User: Which surface of the target does this nanobody cover? The target is a DUF1488 domain-containing protein from Gammaproteobacteria.

Target sequence: MEFEDAASWDDKFSGVKFAAKAAGKRYIFAVSRSALIDFFQTADTKEQAFLNFEENRSRFERLATRRVVEEKLPHDDGPIVITYLICIEYQL

Starting nanobody: QLQLVESGGGLVQAGGSMRLSCAASGTVDRFSMGWHRQAPGKQRELVAKIVRGRIFYDDSVKGRFTISRDNTKNTVYLQMNSLKVEDTAVYYCAAAILGGIVRRYWGQGTQVTVSS

Reply: It covers a helical stretch from target E47 to E61, where acidic side chains surround the hydrophobic F50 and L51, and the neighbouring loop and strand from D5 to S8. All structures and outcomes here are computed, not measured, with binding assessed from the interface of each modelled complex. Numbering runs sequentially along each chain, without an antibody scheme.

User: Binder R104, in CDR3, forms salt bridges with target D5 and E61 and a backbone hydrogen bond with D5. It lies against D5 and the like-charged R57. What does R104Q do?

Reply: Computed binding goes down sharply from the parent, meaning the best design so far. The mutant cannot be placed reliably on the target. Glutamine is polar but neutral, so it probably cannot make up for the salt bridges.

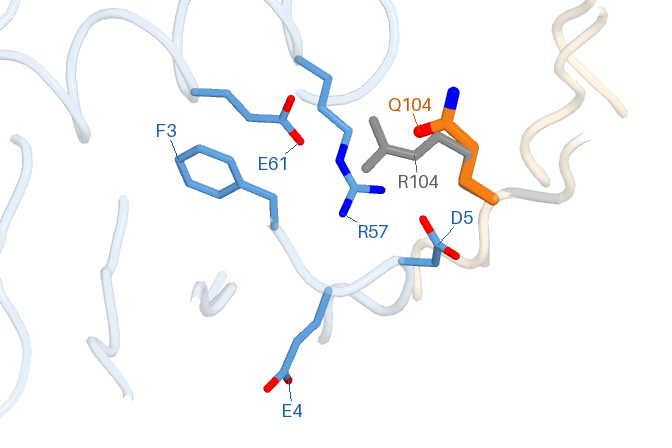
R104Q overlaid on the parent's pose, with the old side chain gray, the new one orange and target residues, including D5, R57 and E61, blue. In every panel, a dashed line is a polar contact in that particular model; the text goes by what most predictions agree on, which may be fewer bonds.

User: What about R104Y, which offers an aromatic ring where the arginine meets target D5, R57 and E61?

Reply: That sends computed binding far down, and no dependable complex emerges. Tyrosine can stack against an arginine such as target R57, but it has no positive charge for the acids.

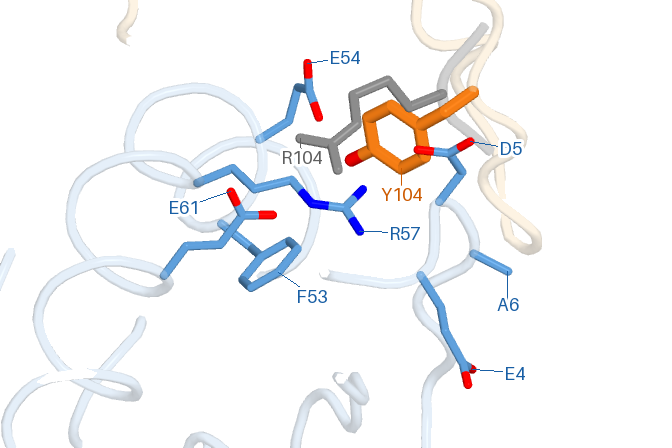
R104Y on the parent's pose, near target D5, E54, R57 and E61.

User: Binder A96, also in CDR3, rests against target E54, while R104 pairs with D5 and E61. How does A96F/R104H fare?

Reply: Computed binding drops steeply, leaving the binding position uncertain. Histidine is shorter than arginine and mostly neutral, and phenylalanine may crowd target E54. Either edit could be responsible.

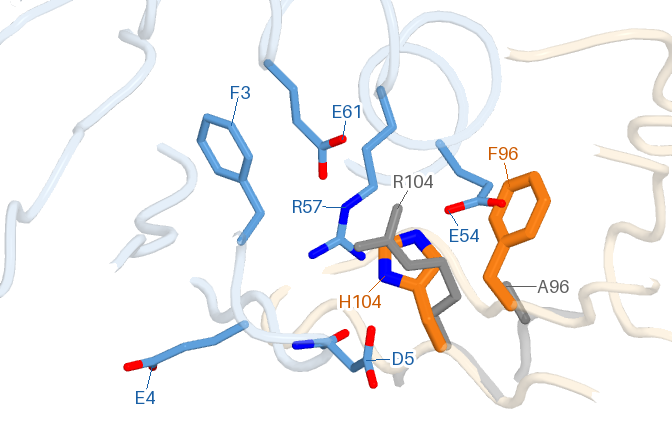
A96F/R104H on the parent's pose, with target D5, E54, R57 and E61.

User: In CDR2, binder F56 lies against target E55. What happens with F56V?

Reply: Computed binding goes up, and this mutant becomes the parent. V56 still touches target E55, and binder K49 now does too. A smaller side chain may leave the lysine more room to approach that acid.

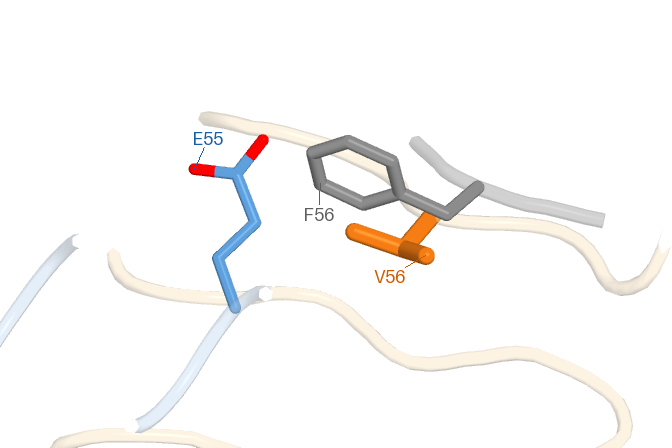
F56V beside target E55.

User: Binder V51 in CDR2 contacts target E54 and E55. V102 in CDR3 touches target F50 and shares a backbone hydrogen bond with A7. What does V51L/V102L do?

Reply: It raises computed binding, so both edits are carried forward. Binder L51 has the same partners as the valine, while K49 no longer rests on target E55. L102 keeps the backbone bond and now nestles against target A7, F50, F53 and E54. Leucine's longer reach plausibly fills this largely hydrophobic patch better, though the pair does not separate the two edits.

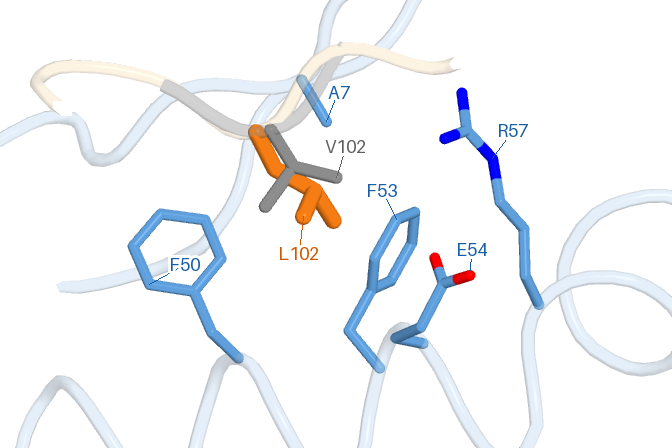
V102L among target A7, F50, F53, E54 and R57.

User: Binder R52 in CDR2 forms a salt bridge with target E47 and touches target L51. What if it changes along with the arginine at target D5 and E61, in R52K/R104Y?

Reply: Computed binding falls a long way, with no trustworthy placement. Lysine preserves the charge at 52, but its effect cannot be read here. R104Y alone is very costly in the starting design and could explain the whole drop.

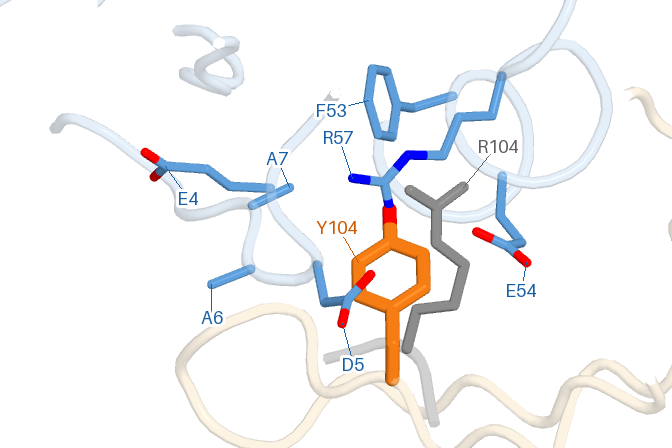
R104Y on the parent's pose, near target D5, F53, E54 and R57.

User: And R104S, putting a small polar residue in place of the one bridging target D5 and E61?

Reply: The loss in computed binding is large, and the model finds no convincing arrangement. Serine is unlikely to clash, which suggests that missing charge and reach matter more here than crowding.

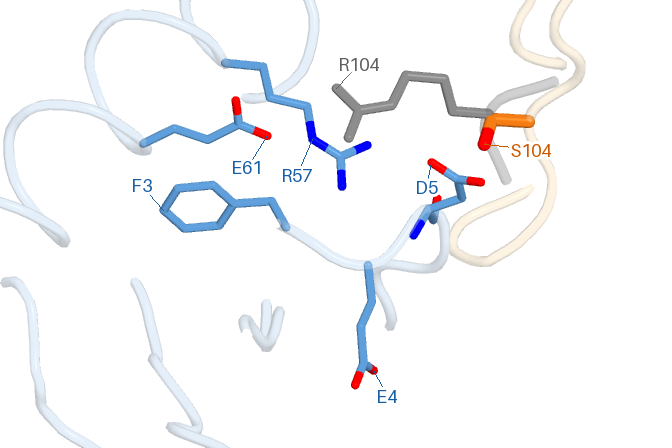
R104S on the parent's pose, with target D5, R57 and E61.

User: Binder L102 touches target A7, F50, F53 and E54. How does its isomer do, in L102I?

Reply: Computed binding goes down sharply. I102 retains the backbone bond to target A7 and the contacts with F50, F53 and E54, but no longer fits against A7. Branching nearer the backbone, as in the original valine, may suit this patch less well.

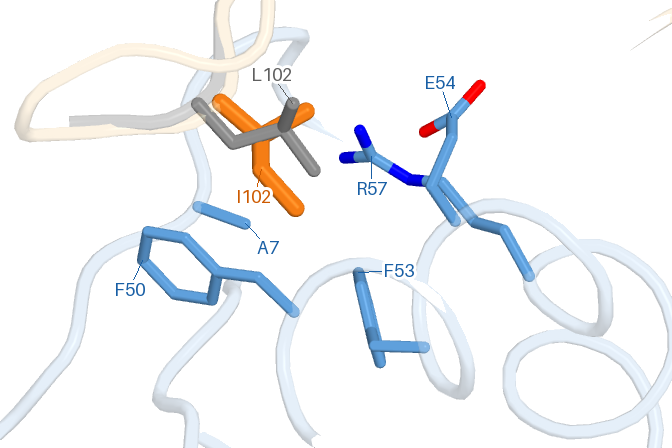
L102I with target A7, F50, F53, E54 and R57.

User: R104 still pairs with target D5 and E61 in this parent. What does R104Y do on its own here?

Reply: It takes computed binding far down, and the complex is too uncertain to read contacts from. The tyrosine is thus enough for a large loss without R52K, probably because the salt bridges go.

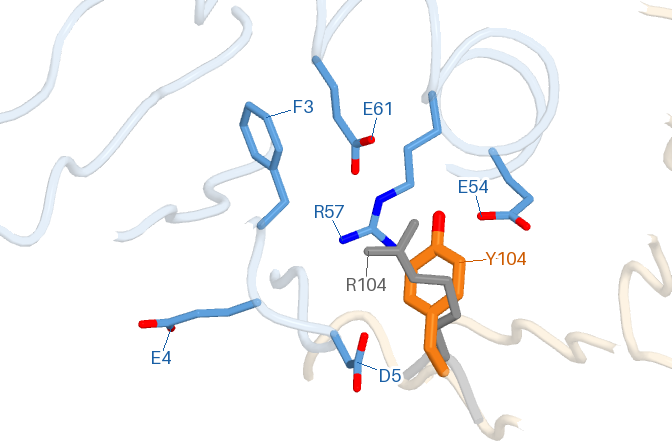
R104Y on the parent's pose, beside target D5, E54, R57 and E61.

User: Binder R30, in CDR1, has no consistent contact with the target. What comes of R30L?

Reply: Computed binding rises, making this mutant the new parent. L30 has no consistent target partner either, so the contacts do not explain the gain. An indirect effect on the loop's shape is possible.

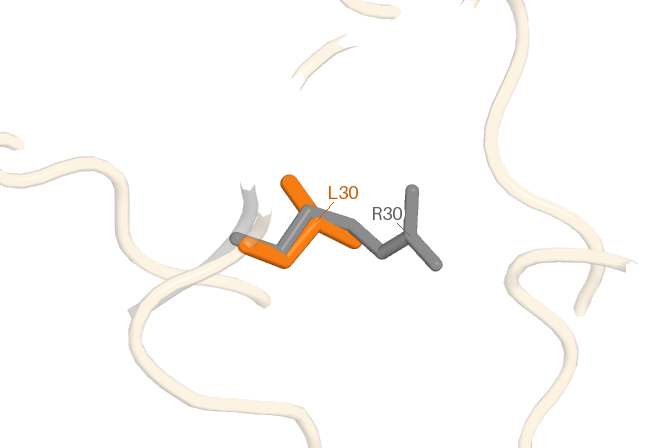
R30L, with no target residue near enough to draw.

User: With L30 in place, R104 keeps its salt bridges to target D5 and E61. How does R104Y fare in this setting?

Reply: Computed binding goes down heavily. This time the contacts can be read: Y104 touches target D5 and E54 and hydrogen bonds to E54, and binder W106 comes to rest against D5. The salt bridges and backbone bond at 104 are gone, binder S32 loses its hold on target E54, and binder L46 leaves target S58. The new contacts apparently cannot repay those losses.

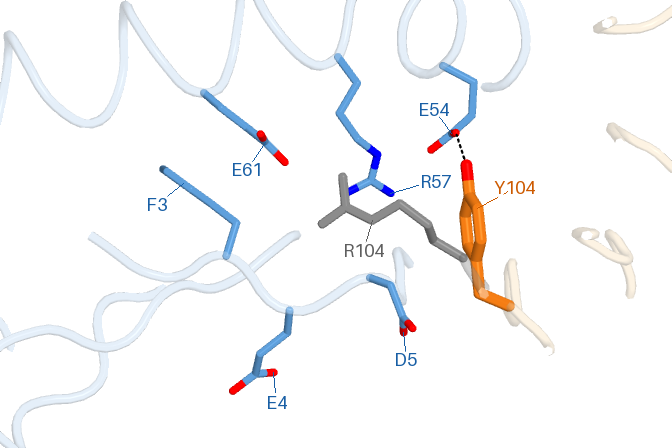
R104Y among target D5, E54, R57 and E61.

User: Binder L51 lies against target L51, E54 and E55, while R103 in CDR3 only grazes target D5 and A6. What about L51V/R103Y?

Reply: There is a steep fall in computed binding, and the nanobody has no reliable position. Earlier parents bind in the model with valine at 51, which casts suspicion on R103Y, but this pair alone cannot settle it.

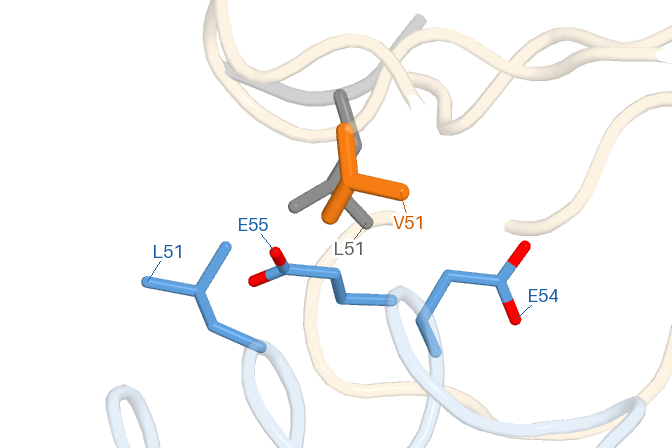
L51V on the parent's pose, with target L51, E54 and E55.

User: In the current parent, L102 still sits against target A7, F50, F53 and E54. What does L102I give here?

Reply: Computed binding ends up far lower. I102 holds the backbone bond and touches target F50 and E54, but loses the close fit with both A7 and F53. The same result in two parents suggests that shape matters here beyond hydrophobicity.

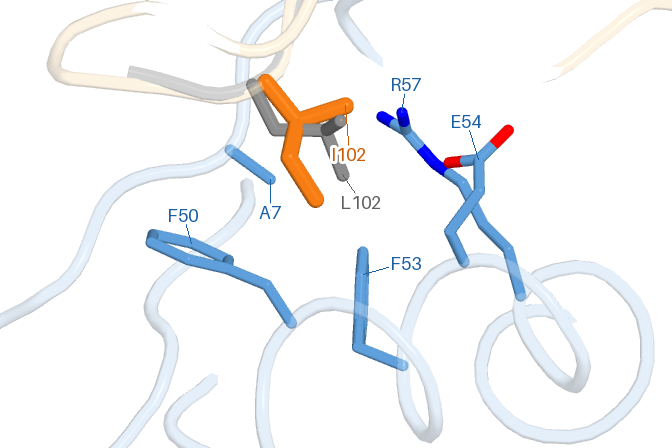
L102I near target A7, F50, F53, E54 and R57.

User: What about R103Y alone, given the arginine's light contact with target D5 and A6?

Reply: Computed binding plunges, with no credible complex, so this edit needs no help from L51V to cause a large loss. Such faint contacts do not explain it. The arginine may support the shape of CDR3 or supply useful charge near an acidic surface.

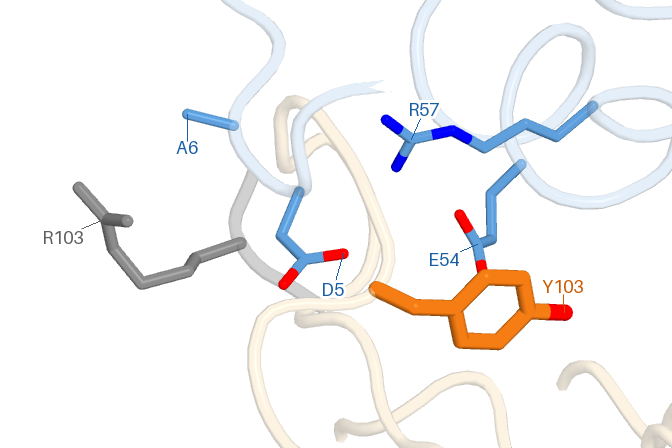
R103Y on the parent's pose, with target D5, A6, E54 and R57.

User: Binder F31 in CDR1 presses against target F50, L51 and E54. What is the effect of F31D?

Reply: Computed binding goes down by a wide margin, and the mutant's placement is unresolved. Aspartate removes a hydrophobic ring and brings negative charge near target E54, both probably unfavorable.

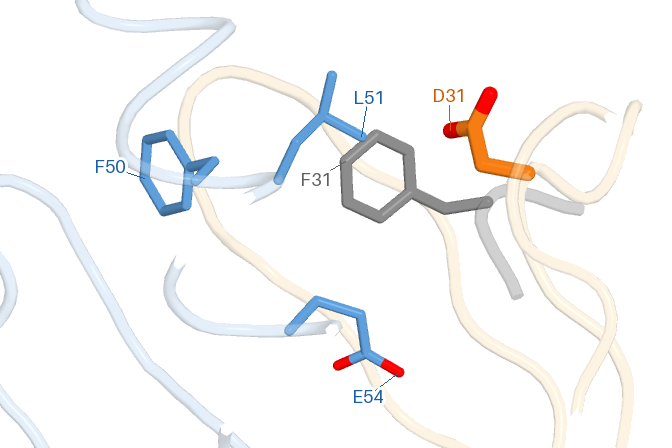
F31D with target F50, L51 and E54.

User: Binder R54 in CDR2 makes a salt bridge with target E55. How does R54K compare?

Reply: Computed binding holds about level, and the parent keeps its arginine. K54 makes the same salt bridge, so either positive side chain seems to serve.

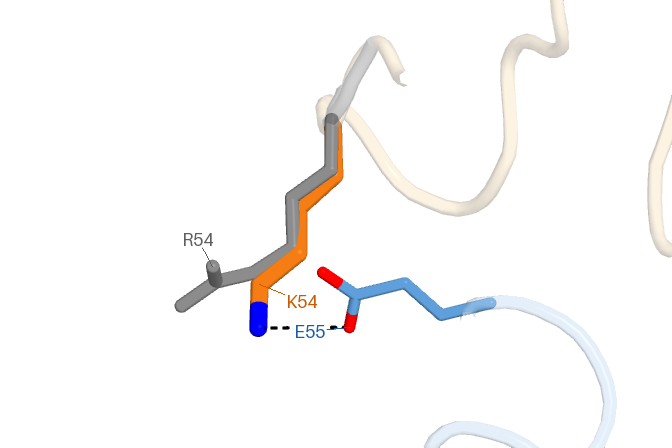
R54K beside target E55.

User: Binder A96 only brushes target E54 in this parent. What does A96N do?

Reply: Computed binding goes down. N96 gains a hydrogen bond to target E54, but binder L102 loses its contact with that residue. The bond may not cover the cost of fitting a larger, polar group into this space.

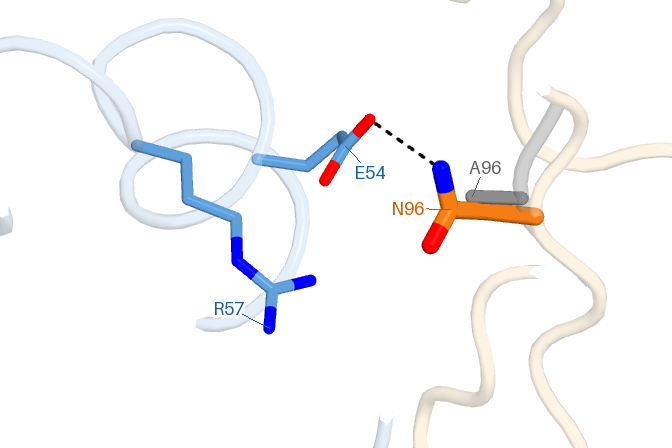
A96N near target E54 and R57.

User: Binder L51 touches target L51, E54 and E55, and G99 in CDR3 has no regular partner on the target. What happens with L51V/G99T?

Reply: Computed binding is essentially unchanged, so the parent stays. V51 contacts target E54 and E55 but not L51, and T99 finds no regular partner. Unless the edits offset each other, both are tolerated, which hints that V102L supplies the gain in V51L/V102L.

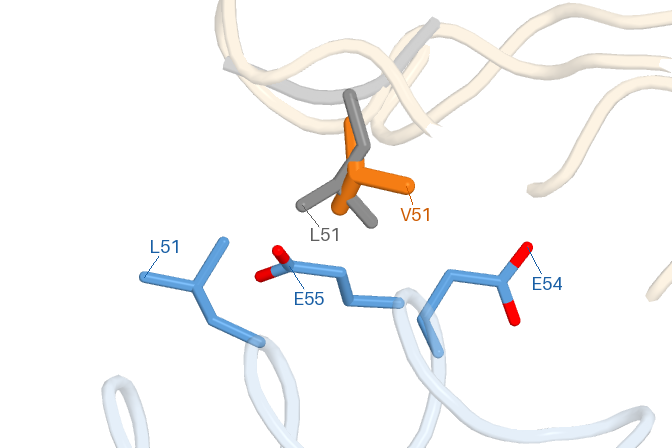
L51V beside target L51, E54 and E55.

User: Binder R104 pairs with target D5 and E61 but also sits near the positive R57. What about reversing its charge with R104E?

Reply: Down goes computed binding, and sharply, without a dependable bound structure. Glutamate could in principle pair with target R57, but repulsion from D5 and E61 probably dominates.

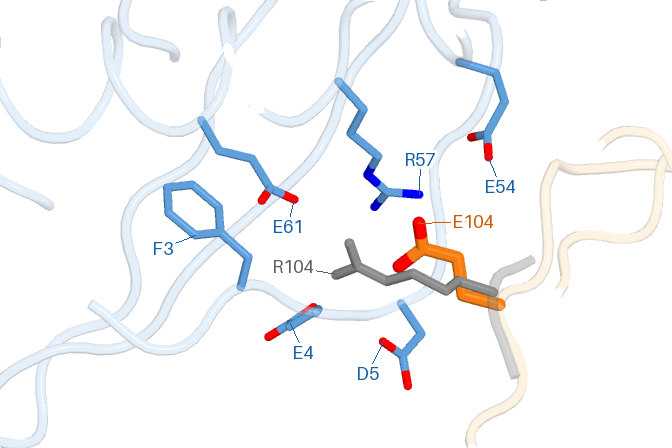
R104E on the parent's pose, with target D5, E54, R57 and E61.

User: Which design ranks highest, and what does this target want from a binder?

Reply: The best carries R30L/V51L/F56V/V102L, with a confidently modelled interface and computed binding far above the start.

Its sequence: QLQLVESGGGLVQAGGSMRLSCAASGTVDLFSMGWHRQAPGKQRELVAKILRGRIVYDDSVKGRFTISRDNTKNTVYLQMNSLKVEDTAVYYCAAAILGGILRRYWGQGTQVTVSS

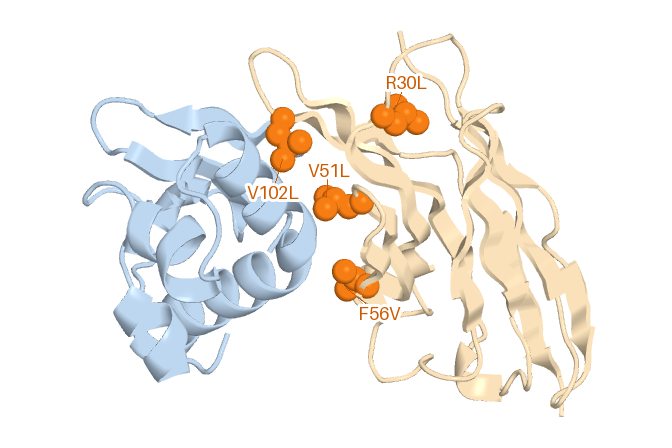
The whole final complex, with the target pale blue, the binder pale orange and the side chains of R30L/V51L/F56V/V102L as orange spheres.

The predictions favor positive side chains facing the target's acids. The clearest case is binder R104, which bridges target D5 and E61 and outperforms every replacement tried. Binder K49, R52 and R54 pair with target E54, E47 and E55 respectively, and lysine does about as well at 54. Hydrogen bonds join binder S32 to target E54, binder W106 to target D5, and the CDR3 backbone to target D5 and A7.

They also favor well-fitted hydrophobic residues around target F50, supplied by binder F31, L98 and L102, with leucine strongly preferred to isoleucine at 102. Elsewhere on the binder, valine ranks above phenylalanine at 56, and position 51 appears to accept leucine or valine. Leucine at 30 and arginine at 103 are favored despite little or no direct contact.

For predicted binding, the things to avoid in the binder are replacing R104, isoleucine at 102, tyrosine at 103, aspartate at 31 and, less severely, asparagine at 96.